User: The target is a bacterial ThuA-like domain-containing protein: MRRQMMNDIDITVAVVTGKHTFDVLGFQQMFNSMSNIEFYLQDLENFVADVGRYNDKYDVVLFYNFHQQTPVADERDGTTILNSINRLAENGQGIFVLHHAILAFPHWEIWSQIVGIANRRFGYHDNQNIQTDPMNESHPITSGLKSWQMVDETYTMNEVRDDSQPLLVINHTNSMNKVGWTRHYGNSRVFCYQSGHDNQSFSNPNFRTVVFRGLQWLANRI

The starting design is a 90-residue minibinder: MKISEEFALEMYEKALEAIEEGDSRVGPVPGRSDMMFRIDAVQDGEAVVILLVVKKNGLYKVREYQELLKKDLTKENVKKIMDEHVEKVE

The two are predicted to dock like this:
Amino acid sequence: MRRQMMNDIDITVAVVTGKHTFDVLGFQQMFNSMSNIEFYLQDLENFVADVGRYNDKYDVVLFYNFHQQTPVADERDGTTILNSINRLAENGQGIFVLHHAILAFPHWEIWSQIVGIANRRFGYHDNQNIQTDPMNESHPITSGLKSWQMVDETYTMNEVRDDSQPLLVINHTNSMNKVGWTRHYGNSRVFCYQSGHDNQSFSNPNFRTVVFRGLQWLANRI
Amino acid sequence: MKISEEFALEMYEKALEAIEEGDSRVGPVPGRSDMMFRIDAVQDGEAVVILLVVKKNGLYKVREYQELLKKDLTKENVKKIMDEHVEKVE
């Protein structure tokens, strides 16, 4: 007799922020709604300060930051950021790139490889009425998920590379088409999801399901 | 414990800085190496969220959080929220 894995899962998540304001209350309420997941909110600088110490404890690192400077190897912060990313990839820790974190480090080749979009120049449109359509319904993140509508900020930018697995699409004049996709980087699973500007998405039960299952998939639980 | 008037003033000033610069600020609680407050500007600077972060097993966990509208942002209201947060975790 097979036990239901979701009741026994204990996933530890670093939530990495900085350089962009966000709906902190809605964000916290979304995470509080998720069973068996522990969340540790911190800015990027604090996260990288623990390289080789506490940051190995995270099953998943969820990036929600908007840093625009390329980490450079001859600067202290740049070396520390690079080492942190390399260690995630070595350890196989899951990498979640949510919303504006897709736009972080716009000129950094490593982040372009993680995200799967080399030129991340973008336009954006506030408060768009969108319909999100799951594709690849056999994937654990989107299995059984139906199309849904919500209000969110959309980006116009280049589509993700063909070596990605698309999971969610939006057919909308003001949006890129593939808005949720998976990749691999080193030993790590990667999930990128463009949606998630504020509580209009954070409070949406379908959005919450995608984030919750994304974390589980990234942590190799599903 | 009660937050000192001096630390409350410091965190009030950090709330104003968070609004002006559109980012977060942190302030370690004097005498408590296991506690810090984080303040984030939200709603394009029309509010802040005041978060109590407690260190346990080497990791910093948000234990309490509350929004405070910019129109209600005073040192006294910041102190009230900070005292309430500490009371709830002690």

How does it sit?

Reply: All structures and outcomes here are computed, with nothing measured in a lab. The binder lays its strands against the target. Its Asp40, Val42, Val49 and Leu51 surround target Val24, while Tyr65 and Glu67 meet Leu25 on the same target helix. Binder Arg38, Leu59, Lys61 and Val62 reach the target strand carrying Glu38, Tyr40 and Leu41. This design is the first template, and any mutant that improves on the template replaces it.

User: Would you keep D23L/V62E or drop it?

Reply: Binder Asp23 grazes the target's Lys19 loop, and Val62 rests on target Leu41. Drop it; predicted binding suffers badly. No reliable pose emerges. A charge against leucine may be costly, but the two mutations aren't separated.

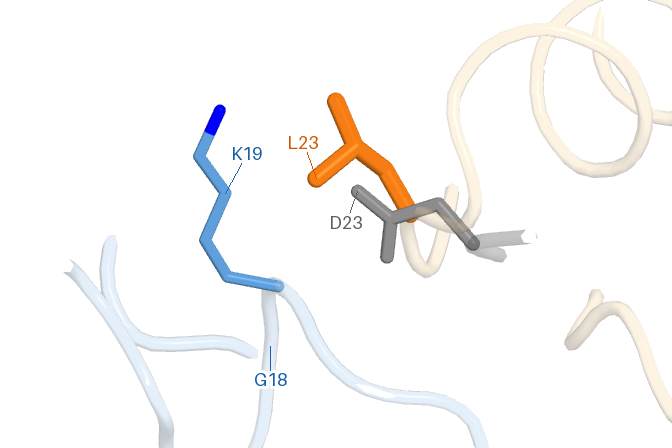
D23L near target Gly18 and Lys19, with the old side chain gray, the new one orange and target residues blue. Throughout, dashed lines are the polar contacts of just the one model drawn; the text follows the consensus of the predictions, so the two can differ.

User: How would R38I/Y60F change the interaction?

Reply: Binder Arg38, on strand 2, hydrogen-bonds to target Thr17 and leans on Leu41; binder Tyr60 skims target Tyr40 and Leu41. The pair is predicted to weaken it greatly. The binder finds no convincing position, perhaps because isoleucine lacks arginine's reach and hydrogen bonding.

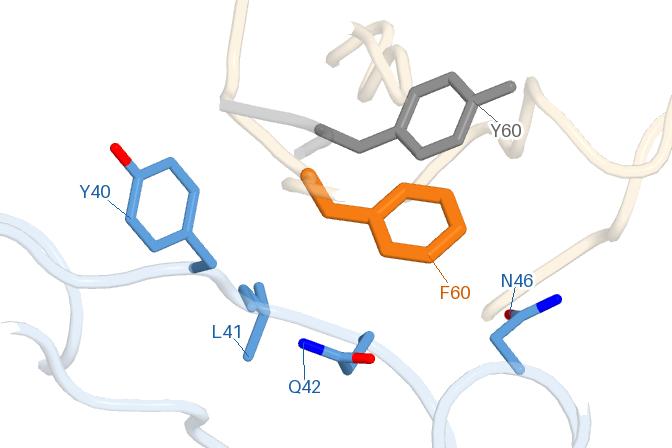
Y60F near target Tyr40, Leu41, Gln42 and Asn46.

User: Is binding preserved in A41L/L59I?

Reply: Binder Ala41 brushes target Thr21 and Phe22, and Leu59, on strand 4, nestles against target Tyr40 and Tyr58. No, predicted binding falls sharply. With no dependable pose, crowding at 41 and awkward branching at 59 are only guesses.

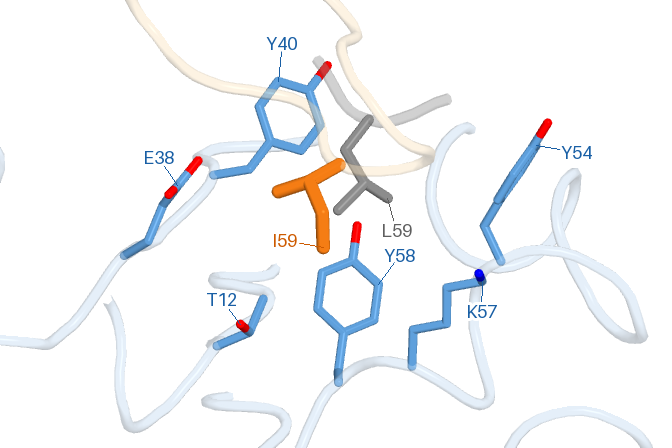
L59I among target Tyr40, Tyr54, Lys57 and Tyr58.

User: Keep or drop D40E/Y60F?

Reply: Binder Asp40 contacts target Val24, while Tyr60 makes only glancing contact. Either way; modelled binding hardly shifts, so the template stays. The longer Glu40 also reaches target Phe22. Phe60 seems tolerated, which points to R38I as the earlier problem.

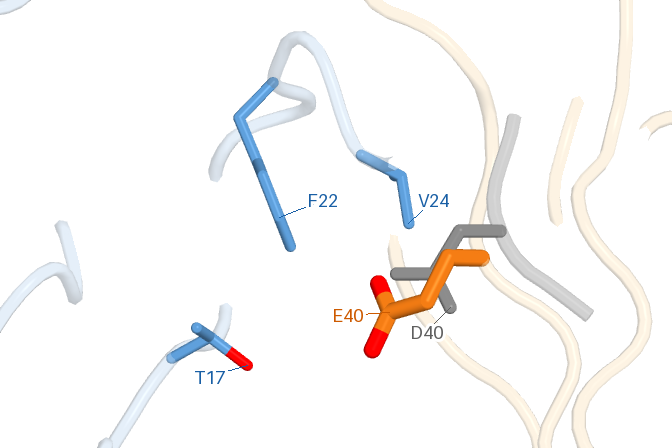
D40E near target Thr17, Phe22 and Val24.

User: What would Q43L/Y60F do to the interaction?

Reply: Binder Gln43, in a loop, has no lasting target contact, and Tyr60 has little. The pair is predicted to strengthen it and joins the template. Binder Lys61 gains a hydrogen bond to the backbone of target Phe39, but neither new side chain grips the target, so the cause is unclear.

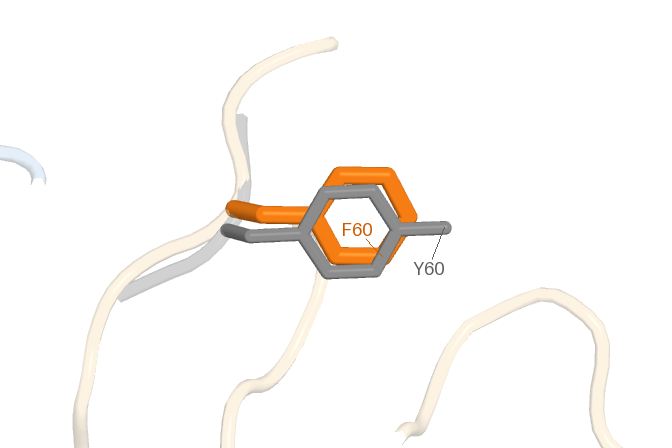
Y60F, with no target residue close enough to draw.

User: Does binding survive D23N/L59Y?

Reply: Binder Asp23 now hydrogen-bonds to target Lys19's backbone, and Leu59 sits among target Tyr40, Tyr54, Lys57 and Tyr58. No, it is much reduced in the prediction. Asn23 loses that bond, and binder Asn57 loses its backbone bond to target Lys57. Tyrosine may be too bulky for the pocket.

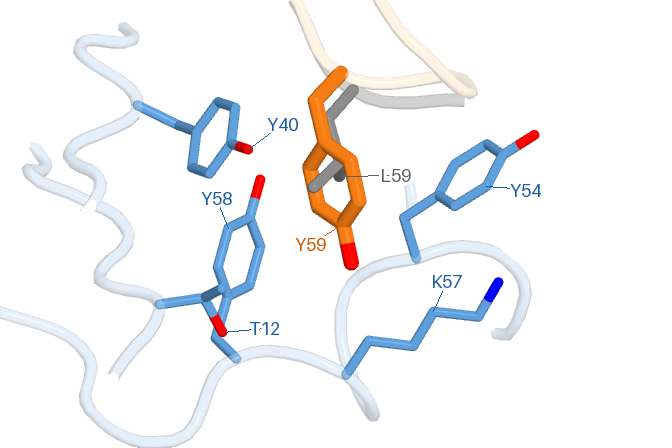
L59Y among target Tyr40, Tyr54, Lys57 and Tyr58.

User: Would you keep R38D/L59V?

Reply: Binder Arg38 holds target Thr17 and Leu41, and Leu59 fills the tyrosine-lined pocket. Drop it; computed binding suffers severely. No pose is trustworthy. Both replacements are shorter, and Asp38 might also repel nearby target Asp43.

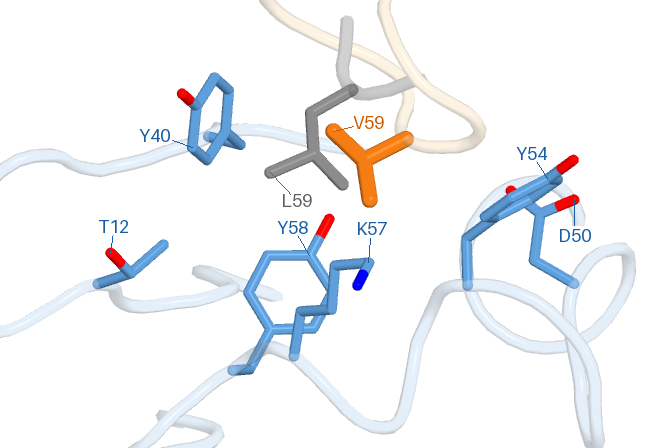
L59V among target Tyr40, Tyr54, Lys57 and Tyr58.

User: How would G58L/K61Q affect the interaction?

Reply: Binder Gly58 grazes target Tyr54. Binder Lys61 forms a salt bridge with target Glu38, bonds to Phe39's backbone and lies against Tyr40. The mutations are expected to weaken it greatly. Leu58 gains contact with target Tyr54, but neutral Gln61 loses both polar links, which probably matters more.

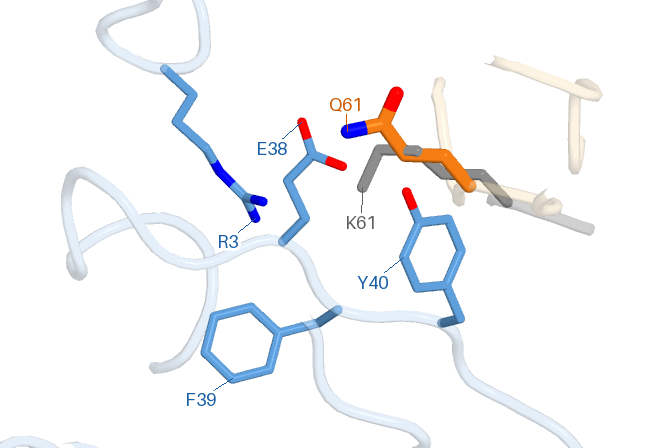
K61Q near target Glu38, Phe39 and Tyr40.

User: Is binding preserved in R38F/G58Y?

Reply: Binder Arg38 bonds to target Thr17, and Gly58 sits in a loop beside target Tyr54. No, predicted binding drops steeply, with no settled pose. Phenylalanine cannot supply arginine's hydrogen bond, and the loop may need glycine's flexibility.

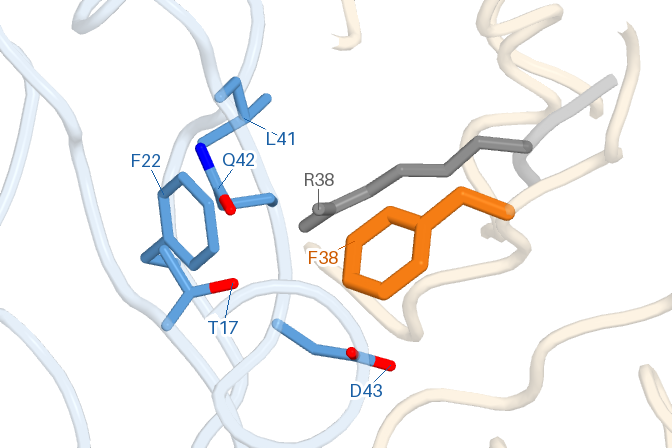
R38F near target Thr17, Phe22, Leu41 and Asp43.

User: Keep or drop G58Y/Y65L?

Reply: Binder Gly58 offers little contact, whereas Tyr65 covers target Leu25 and Gln28 and hydrogen-bonds to Asn32. Drop it; modelled binding is far poorer. The binder cannot be placed reliably, and losing either the glycine or the tyrosine could be responsible.

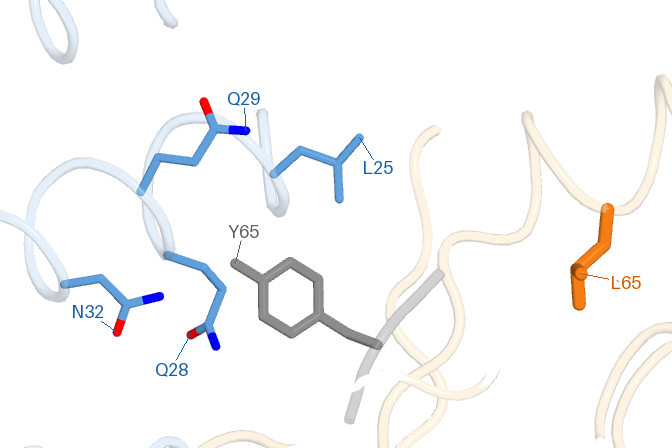
Y65L laid onto the template's pose, near target Leu25, Gln28 and Asn32.

User: How would L59F/K61R change the interaction?

Reply: Binder Leu59 and Lys61 both press on target Tyr40, and the lysine pairs with target Glu38. It would be far weaker, by prediction. Arg61 keeps the salt bridge but loses the bond to target Phe39, and both new residues lose their hold on target Tyr40. Charge alone seems insufficient.

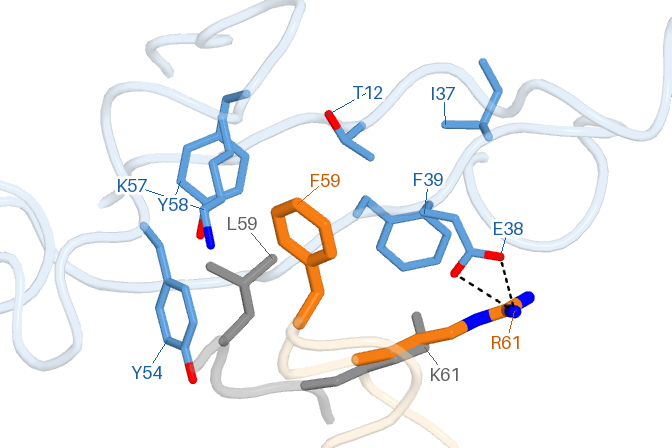
L59F/K61R near target Thr12, Glu38, Lys57 and Tyr58.

User: Does V26N/L51H preserve binding?

Reply: Binder Val26, on strand 1, skims target Asp43 and Asn46; binder Leu51, on strand 3, skims target Val24 and Leu41. Predicted binding is preserved and improved, making this the template. Asn26 hydrogen-bonds to target Asp43 and His51 to target Gln28, plausibly suiting these polar partners better than loose hydrophobic contacts did.

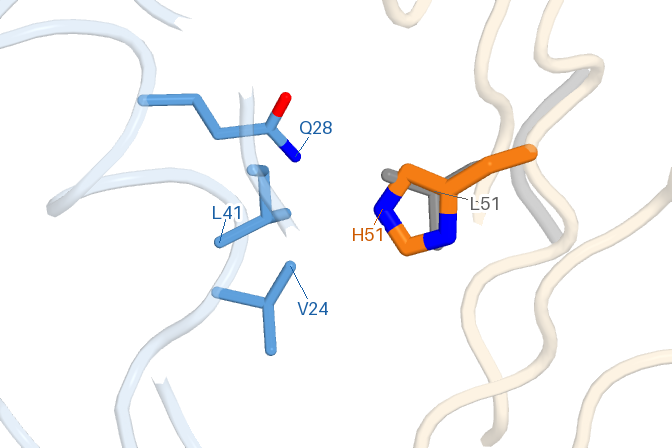
L51H near target Val24, Gln28 and Leu41.

User: Would you keep E46K/H51N?

Reply: Binder Glu46, in a loop, has no regular target partner, and His51 bonds to target Gln28. Drop it; predicted binding suffers. Asn51 retains that bond, so the contacts don't explain the loss.

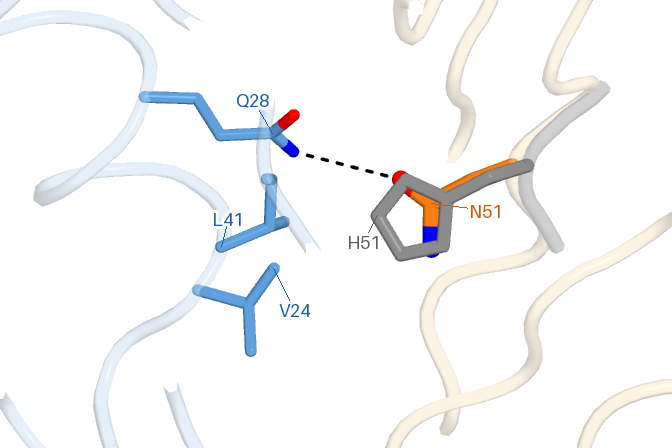
H51N near target Val24, Gln28 and Leu41.

User: What would N26L/M35A do to the interaction?

Reply: Binder Asn26 bonds to target Asp43, while Met35 makes no consistent target contact. The pair is predicted to weaken it greatly. Leu26 cannot form the hydrogen bond, a plausible cause, though trimming Met35 could also disturb the binder's own packing.

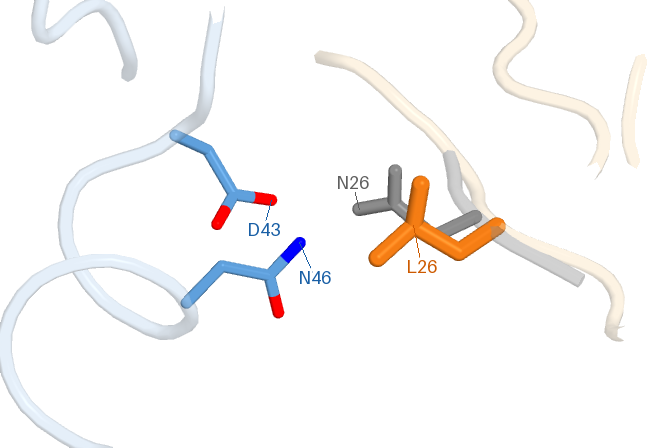
N26L near target Asp43 and Asn46.

User: Is binding preserved in A41P/H51L?

Reply: Binder Ala41 brushes target Thr21, and His51 bonds to target Gln28. Yes, predicted binding is essentially preserved, and the template stays. Leu51 gives up the bond, suggesting that Asn26 mattered more in the earlier gain, unless Pro41 compensates.

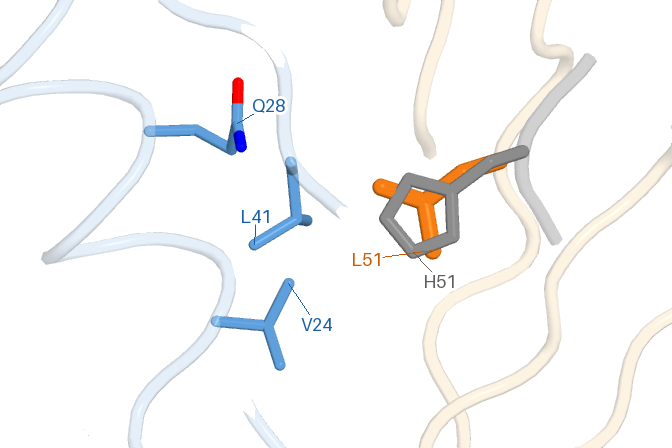
H51L near target Val24, Gln28 and Leu41.

User: Keep or drop D23S/D40L?

Reply: Binder Asp23 engages target Lys19 through a backbone hydrogen bond and a salt bridge, and Asp40 touches target Val24. Either way; computed binding is about level, leaving the template unchanged. Ser23 keeps the hydrogen bond, and Leu40 covers target Phe22 and Val24. The salt bridge may be dispensable, or offset by new contacts.

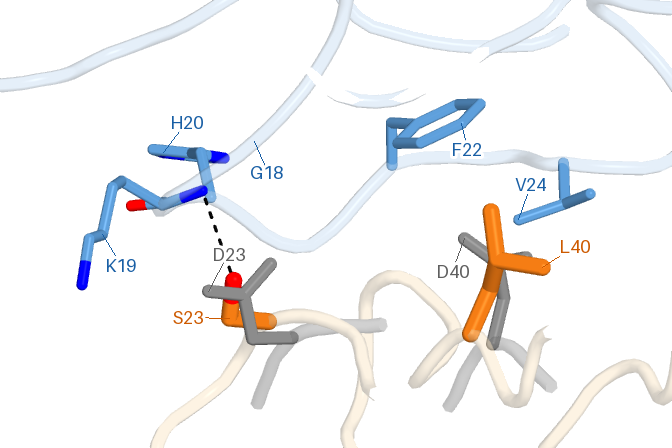
D23S/D40L near target Lys19, Phe22 and Val24.

User: How would L59I/K61R alter the interaction?

Reply: Binder Leu59 contacts target Tyr40, Tyr54 and Tyr58, and Lys61 links to target Glu38, Phe39 and Tyr40. It is expected to become much weaker. Ile59 slips off target Tyr40 and Tyr54, and Arg61 loses both polar links. Even conservative swaps seem to spoil the fit here.

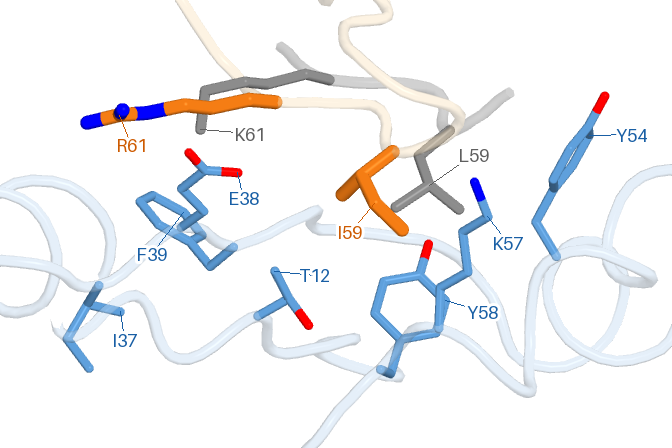
L59I/K61R near target Glu38, Phe39, Lys57 and Tyr58.

User: Does G45K/F60P preserve binding?

Reply: Binder Gly45, in a loop, has no stable target contact, and Phe60 only grazes target Tyr40. Predicted binding is preserved and improved, so both mutations enter the template. Pro60 fits against target Tyr40 and Gln42, and binder Gly22, Asp40 and Leu43 gain contacts with target Thr21 or Phe22. Proline's compact ring may seat the strand better, though Lys45, which finds no partner, could help indirectly.

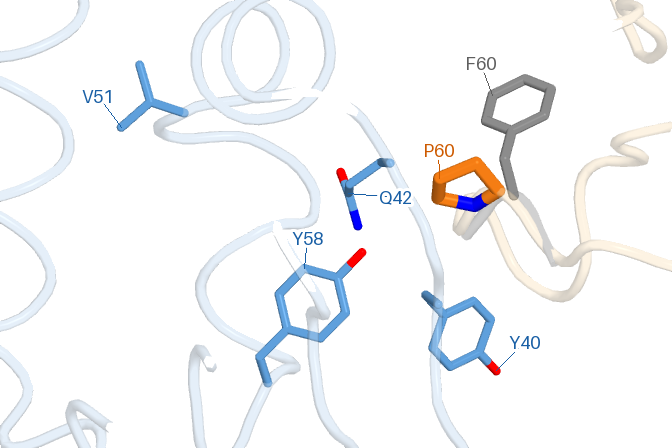
F60P near target Tyr40, Gln42, Val51 and Tyr58.

User: Which design is best overall?

Reply: That mutant, which carries V26N/Q43L/G45K/L51H/Y60P relative to the start. Its interface is modelled with confidence, and its predicted binding is far better than the starting design's: MKISEEFALEMYEKALEAIEEGDSRNGPVPGRSDMMFRIDAVLDKEAVVIHLVVKKNGLPKVREYQELLKKDLTKENVKKIMDEHVEKVE

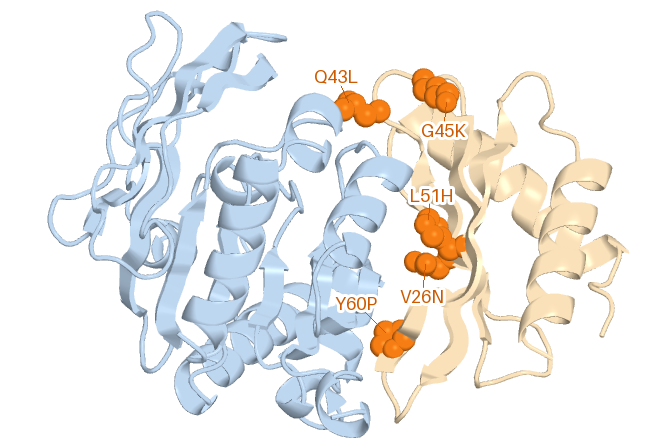
The final complex, with the target pale blue, the binder pale orange and side chains that differ from the start as orange spheres.

User: What does this target want from a binder?

Reply: The predictions favor binder Leu59 in the target's tyrosine pocket, Lys61 reaching target Glu38 and Phe39, and Arg38 spanning target Thr17 and Leu41. Every mutant altering one of these fares far worse, though each carries two mutations. They also favor a hydrogen-bonding side chain at binder position 26 for target Asp43, and compact proline at 60 against target Tyr40. Binder positions 40 and 51 appear more forgiving.

On the same paired evidence, they argue against enlarging binder Gly58, charging Val62 or replacing Tyr65 with leucine, and against assuming that similar chemistry can substitute for shape at binder positions 59 and 61.